User: The target is a GIY-YIG domain-containing protein from Amycolatopsis mediterranei.

Target sequence: MFNSTRDAITELIGSKTGGQSRTVRTDMLDDIRGGVGVYVTESADGRTLYIGSVYRPNNPLGIRAHLREHLGRAENSGWAKITIFPMAGRVAERDVRQVEGIIAIWLVPAQGHAWPRVRRS

Starting nanobody, numbered sequentially: QVQLVESGGGLVQPRGSLRLSCAASGFIGNLRFMSWYRQAPGKEREMVSTIAIRSGLENYSDSVKGRFTISRDNAKNTVYLHMNSLKPEDTAVYYCNAFSFDENPWGQGTQVTVSS

Folding the sequences together gives this model.
Amino acid sequence: MFNSTRDAITELIGSKTGGQSRTVRTDMLDDIRGGVGVYVTESADGRTLYIGSVYRPNNPLGIRAHLREHLGRAENSGWAKITIFPMAGRVAERDVRQVEGIIAIWLVPAQGHAWPRVRRS
Amino acid sequence: QVQLVESGGGLVQPRGSLRLSCAASGFIGNLRFMSWYRQAPGKEREMVSTIAIRSGLENYSDSVKGRFTISRDNAKNTVYLHMNSLKPEDTAVYYCNAFSFDENPWGQGTQVTVSS
Repeated sequence: MFNSTRDAITELIGSKTGGQSRTVRTDMLDDIRGGVGVYVTESADGRTLYIGSVYRPNNPLGIRAHLREHLGRAENSGWAKITIFPMAGRVAERDVRQVEGIIAIWLVPAQGHAWPRVRRS
Repeated sequence: QVQLVESGGGLVQPRGSLRLSCAASGFIGNLRFMSWYRQAPGKEREMVSTIAIRSGLENYSDSVKGRFTISRDNAKNTVYLHMNSLKPEDTAVYYCNAFSFDENPWGQGTQVTVSS
């Protein structure tokens, strides 16, 4: 992920951040912490594949658990890198989903996305 | 509340150019992104271009890259879409959208028609 794209996503999240973003390989999730955030997945050659969110505010390992669940699915076998943007555990779920949708506008993931309207509101 | 008013649509020949404007008013200080979408008859609304308000980072759909440019005039709180090399496939209603965590308003739209 380009630094300018990372900076724009950090600007979008603003004071709702849960910490610095991290890019990890899909086999290197052990250090991932937090229960709330958004993430971007990429192929080995850097193509954006998927944009997702995690809303598990009562689970300090919820992001890692969510990502391991998704990596177990055959349609996600092309995921090579994940950039994680933690969000504060007290943010509203609708805010998390709105951030997810805006990132999808920026990156146009190959696996599709929902546009930023309160998901199925 | 934020209000968005688009203008600048019209009838244009293929390979022609057009500039759309989106004026934002109201409580605009919390806006994080402004965007252009379009919707052709019988199709879903699709993203055309976005601009981050503070960083100025721009993005474009593949269908308009190299032909359209988004820009912003901070003093007027106005975002523009400069459309060049227009094609009949660009015919649509163009909508302005803004994002903040408090609201995600839409403009009423402006018609762009590209005809031979």

All structures and changes in binding here are computed predictions, with no measurement to confirm them.

What does I to T at position 28 of the binder do?

Expert: It is predicted to stabilize the complex, and this mutant becomes the baseline. Neither side chain at this CDR1 position holds a steady contact with the target. The binder repositions: its L57 gains target D7, its L57 and N59 leave target W106, and its R32 loosens from target L12. These changes do not readily explain the gain.

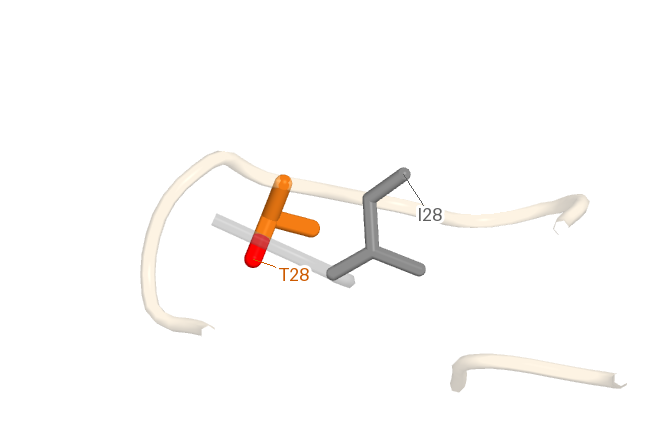
I to T at position 28, with no target residue near enough to draw; close-ups show old side chains gray, new ones orange and target residues blue. In every panel, a dashed line is a polar contact in that particular model; the text goes by what most predictions agree on, which may be fewer bonds.

User: What about R to Y at position 32, F to M at 33 and N to S at 97?

Expert: Together they are predicted to destabilize the complex greatly, leaving no reliable binding arrangement. In CDR1, R32 only grazes target residues E11 through S15, while F33 rests against target A8, E11, L12 and W106. N97 in CDR3 has no lasting contact. Losing the F33 ring is a plausible cause, but is not isolated.

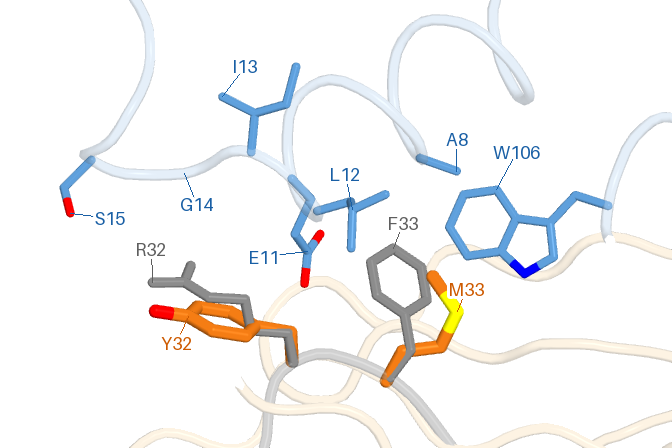
R to Y at 32 and F to M at 33, overlaid on the baseline near target E11, L12 and W106.

User: And D to G at position 102?

Expert: This edit is predicted to destabilize the complex. The binder's D102, in CDR3, has no steady partner, and glycine merely brushes target D95 and Q98. Binder F33 also loses target A8. Glycine may make the loop too flexible.

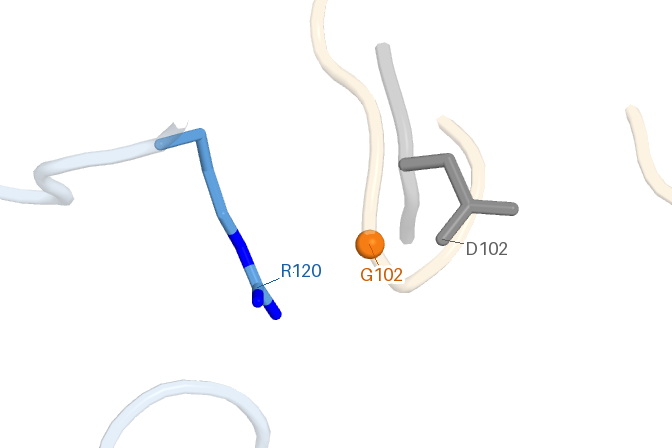
D to G at 102, with target R120.

User: How does F to V at position 101 fare?

Expert: The prediction is strong destabilization. F101, in CDR3, lies against target K16, D95 and V99, whereas the valine mutant cannot be placed with confidence. Valine is hydrophobic too, but probably too short to span those residues.

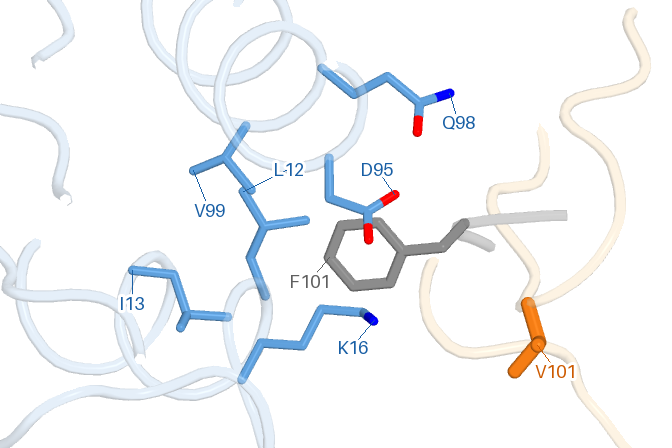
F to V at 101, overlaid on the baseline near target K16, D95 and V99.

User: Take F to V at position 33, S to I at 55 and F to H at 99.

Expert: These are predicted to destabilize the complex severely, with no dependable model of binding. The edits remove the F33 ring from target L12 and W106, and make binder 99 more polar beside target L12, Q98 and I102. In CDR2, isoleucine lacks the hydroxyl with which S55 can hydrogen-bond to target E11. Any of these could matter.

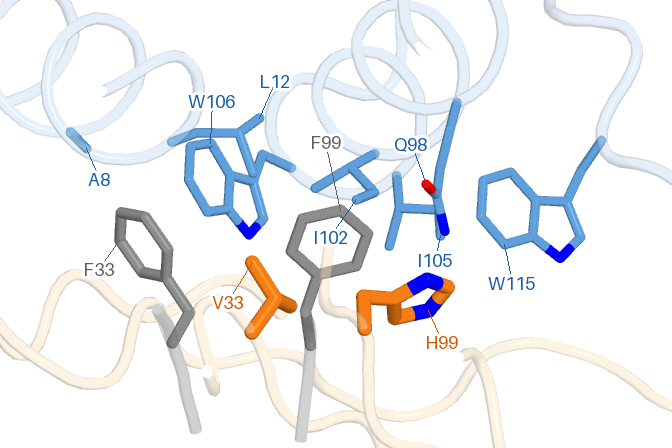
F to V at 33 and F to H at 99, with target L12, Q98, I102 and W106.

User: What about A to L at position 52, R to K at 54 and F to W at 99?

Expert: This mutant is predicted to stabilize the complex greatly and becomes the baseline. In CDR2, L52 adds target A8 to alanine's contact with E11, while K54 keeps the backbone hydrogen bond to target E11 and also leans against that residue. W99 meets the same target L12, Q98 and I102 with a larger ring.

As the binder resettles, its F33 trades target A8 for I102 and its F101 gains I13, though its Y37 and L57 lose target I105 and D7, respectively. Fuller hydrophobic packing may explain the gain, but no single edit can be credited.

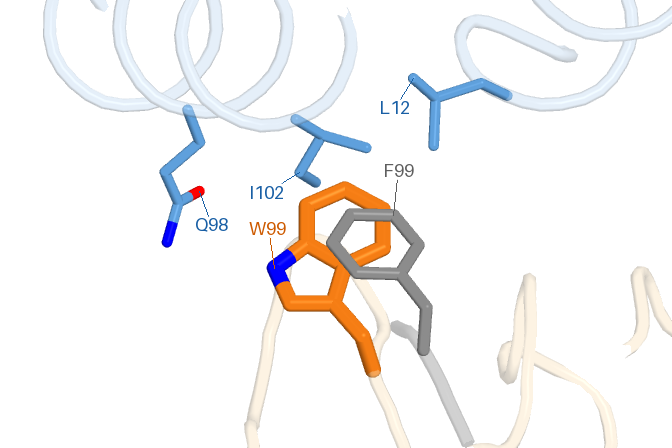
F to W at 99, with target L12, Q98 and I102.

User: What happens with F to R at position 101?

Expert: Marked destabilization is predicted, and the binder finds no convincing placement. F101 now contacts target I13, K16, D95 and V99. Arginine could in principle pair with D95, but its charge probably suits I13, V99 and the positive K16 poorly.

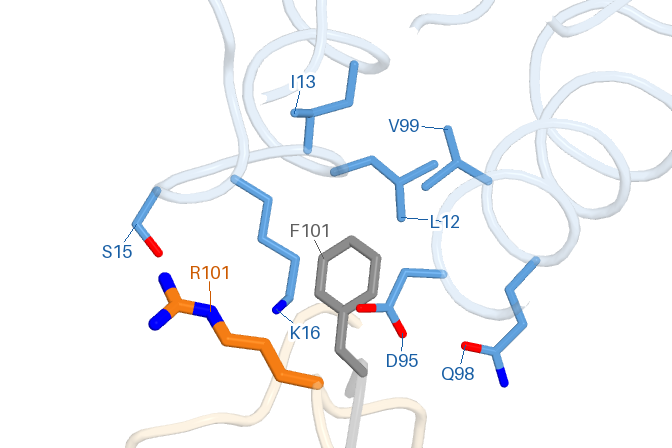
F to R at 101, overlaid on the baseline near target I13, K16, D95 and V99.

User: And N to H at position 59?

Expert: The complex is predicted to be about equally stable, so the baseline stays. In CDR2, histidine sits against target W106, which asparagine only skims. Binder T50 gains a hydrogen bond to that tryptophan, and binder W99 and F101 reach target V99 and V91, respectively. The added contacts bring no clear predicted benefit.

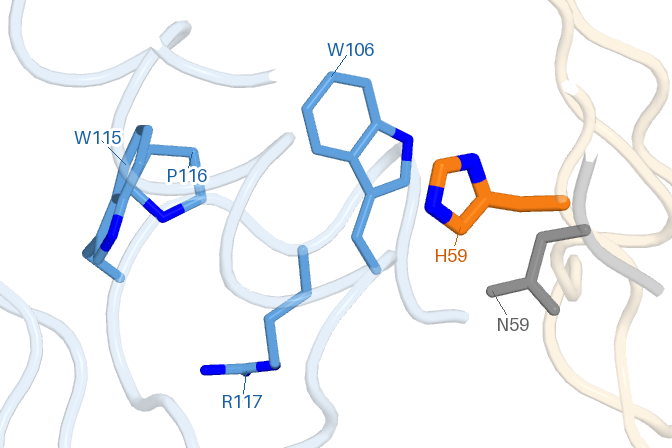
N to H at 59, with target W106 and W115.

User: Consider F to K at position 33, E to D at 58 and N to V at 59.

Expert: The combination is predicted to destabilize the complex. K33 keeps target I102 and hydrogen-bonds to Q98, but gives up L12. V59 meets target I105, and binder 58 stays out of steady contact. Binder W99 gains target D95 and V99, yet L52 loses target A8 and E11, and K54 loses its hydrogen bond to E11. The CDR2 losses may outweigh the gains.

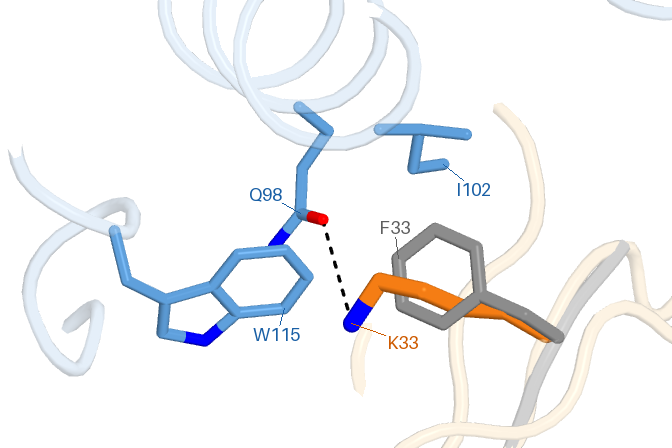
F to K at 33, with the old binder overlaid on the new pose near target Q98, I102 and W115.

User: What does F to L at position 101 do?

Expert: It is predicted to destabilize the complex sharply, with no trustworthy bound structure. Leucine keeps the hydrophobic character, so the site formed by target I13, K16, D95 and V99 seems to need phenylalanine's size or flat shape too.

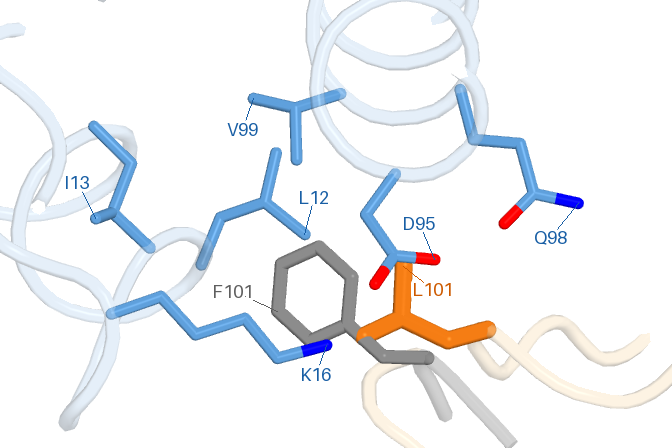
F to L at 101, with target I13, K16, D95 and V99.

User: How about L to S at position 52, E to N at 58 and N to S at 59?

Expert: A large destabilization is predicted. S52 replaces leucine's packing against target A8 and E11 with a hydrogen bond to E11. Both new serines touch target W106, while N58 has no steady partner. Binder S55 loses a hydrogen bond to target E11, so the new polar contact may simply displace an old one while sacrificing hydrophobic bulk.

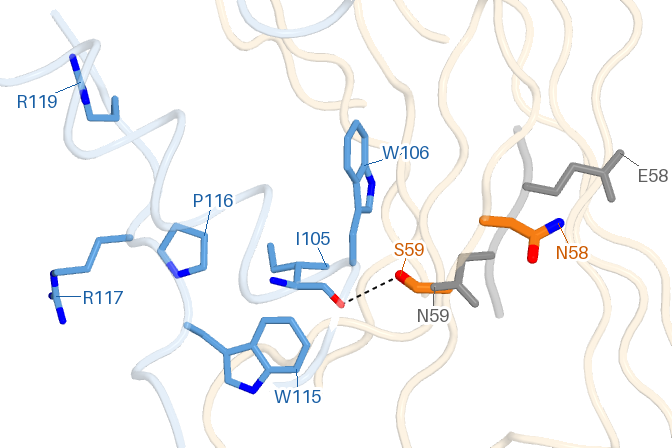
E to N at 58 and N to S at 59, with target W106, W115 and R117.

User: What about R to H at position 32, S to L at 35 and F to A at 101?

Expert: They are predicted to destabilize the complex. H32 settles against target G14 and S15, and L35, in CDR1, reaches target I102 where serine had no steady contact. A101 makes a backbone hydrogen bond to target K16 but loses the ring's packing, and binder W99 leaves target I102. New hydrogen bonds elsewhere, to target Q98 and W106, apparently do not compensate.

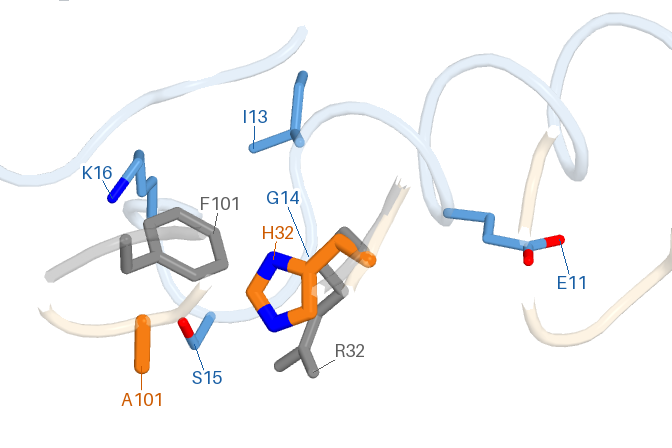
R to H at 32 and F to A at 101, with the old binder overlaid on the new pose near target G14, S15 and K16.

User: And R to V at position 32?

Expert: Strong stabilization of the complex is predicted, making this mutant the baseline. Arginine only brushes the target from E11 to S15, whereas valine nestles against L12. Binder L57 also regains target D7. A compact hydrophobic side chain probably suits this leucine better than a long, charged one.

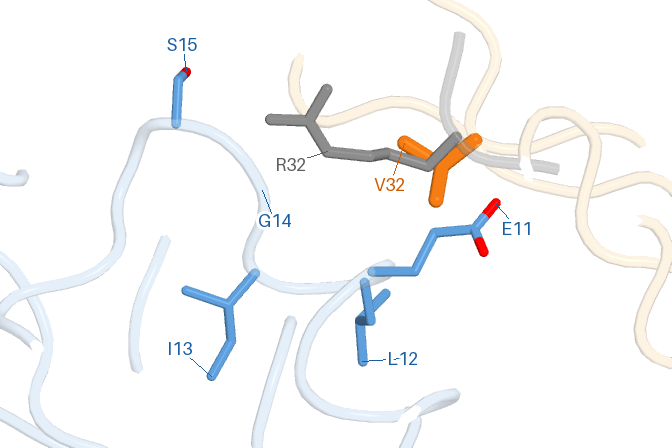
R to V at 32, with target E11 through S15.

User: Take F to L at position 33, L to F at 57 and F to V at 101.

Expert: This mutant is predicted to destabilize the complex substantially. L33 keeps target I102 and W106 but loses L12, as does binder W99. In CDR2, F57 exchanges target D7 for S4 and W106. V101 forms a backbone hydrogen bond to target Q98, in place of F101's packing and its backbone bond to target R94. That edit was already unfavorable alone on an earlier baseline.

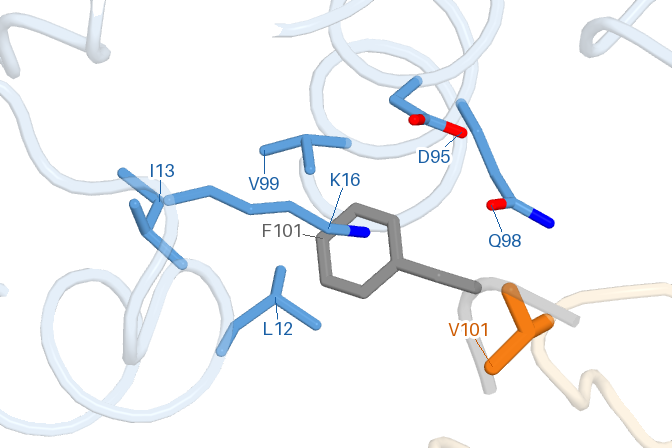
F to V at 101, with target I13, K16, D95 and Q98.

User: What does F to L at position 101 do on this baseline?

Expert: Again it is predicted to destabilize the complex greatly, and the binder's placement is uncertain. Having V32 does not appear to make the ring against target I13, K16, D95 and V99 dispensable.

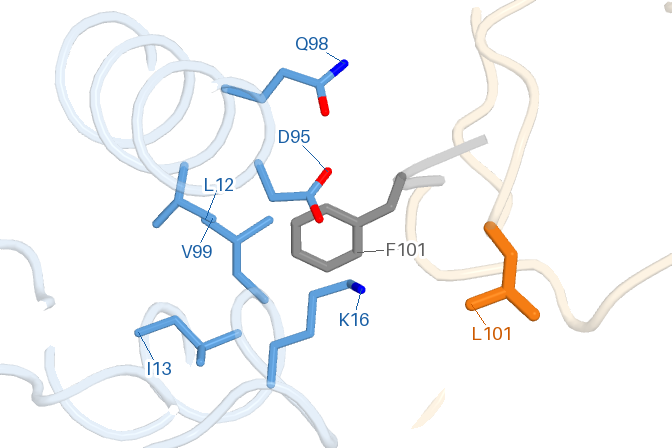
F to L at 101, overlaid on the baseline near target I13, K16, D95 and V99.

User: How do F to M at position 33, L to Y at 57 and W to S at 99 fare?

Expert: Pronounced destabilization is predicted. M33 keeps target I102 but swaps L12 and W106 for I105, and S99 retains only target I102. Y57 trades target D7 for S4 and W106, while binder L52 and K54 loosen their hold on target E11. Removing both rings from target L12 is a likely contributor.

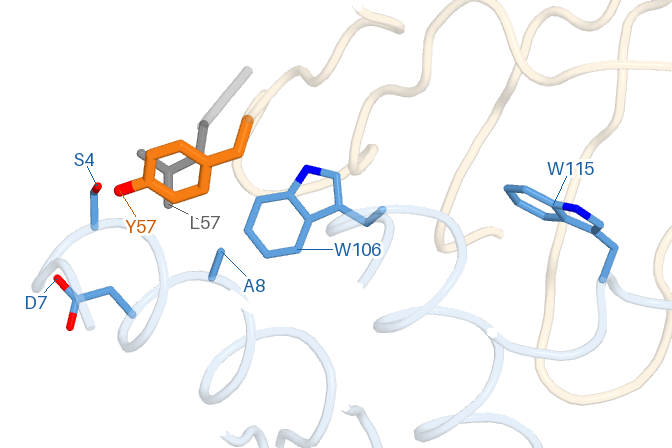
L to Y at 57, with target S4, D7, A8 and W106.

User: And L to K at position 57?

Expert: The edit is predicted to destabilize the complex. Lysine keeps target A8 but moves from D7 to S4, forming no salt bridge with the aspartate. Leucine's branched, nonpolar side chain may fit this helix surface better.

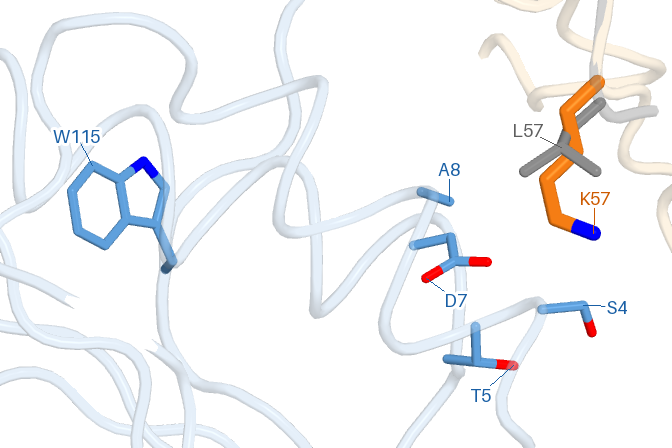
L to K at 57, with target S4, D7 and A8.

User: What about F to L at position 33, K to N at 54 and L to F at 57?

Expert: These are predicted to destabilize the complex heavily. L33 and binder W99 both lose target L12, and F57 again trades target D7 for S4 and W106. N54 scarcely reaches target E11, which also loses contact with binder L52 and a hydrogen bond to S55. New contacts with target I102 and I105 seem not to offset this.

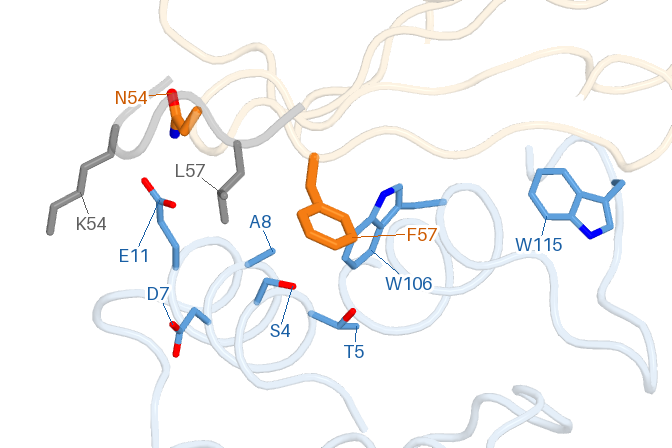
K to N at 54 and L to F at 57, with target S4, A8, E11 and W106.

User: What does V to E at position 32 do?

Expert: It is predicted to destabilize the complex greatly, and no credible bound arrangement emerges. Glutamate replaces valine's nonpolar contact with target L12 and may be repelled by the neighboring E11.

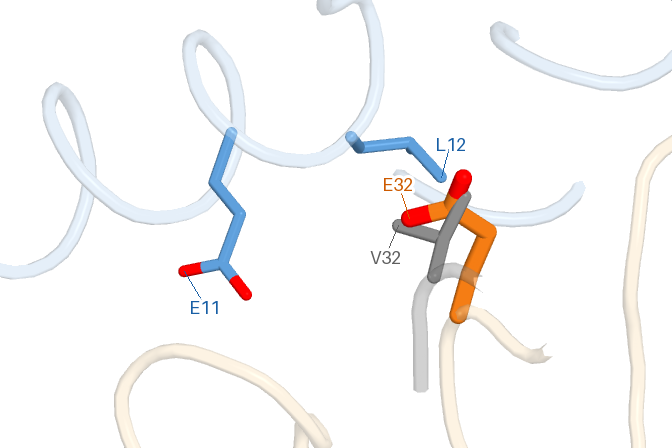
V to E at 32, overlaid near target E11 and L12.

User: Which design is best overall, and what does this target want?

Expert: The best carries T28, V32, L52, K54 and W99. Its modelled interface is confident, and its complex is predicted to be far more stable than the starting one.

Final sequence: QVQLVESGGGLVQPRGSLRLSCAASGFTGNLVFMSWYRQAPGKEREMVSTILIKSGLENYSDSVKGRFTISRDNAKNTVYLHMNSLKPEDTAVYYCNAWSFDENPWGQGTQVTVSS

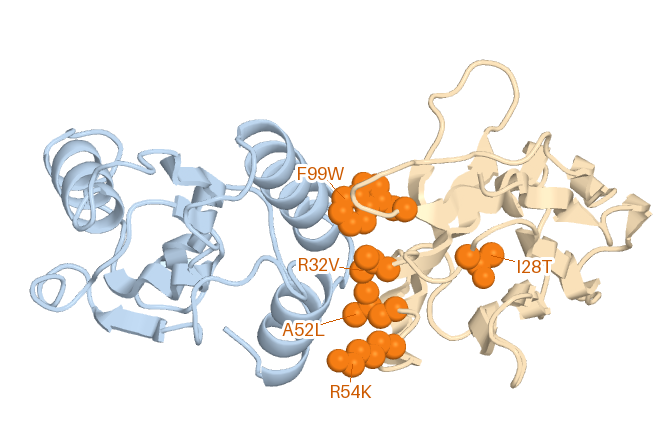
The final complex, with the target pale blue, the binder pale orange and side chains that differ from the start as orange spheres.

The predictions favor hydrophobic cover for target L12, I102 and W106, shared among a compact V32 and aromatic F33 and W99, though positions 33 and 99 change only alongside other edits. Most clearly, they favor phenylalanine at binder 101, against target I13, K16, D95 and V99. In CDR2, they favor keeping the hydrogen bonds from K54 and S55 to target E11, with L52 against target E11, W106 and W115, and L57 against target D7 and A8.

They disfavor smaller or charged side chains at binder 101, charge at 32, lysine at 57 and glycine at 102. New contacts elsewhere are not predicted to make up for loosening the hold on target E11 and L12.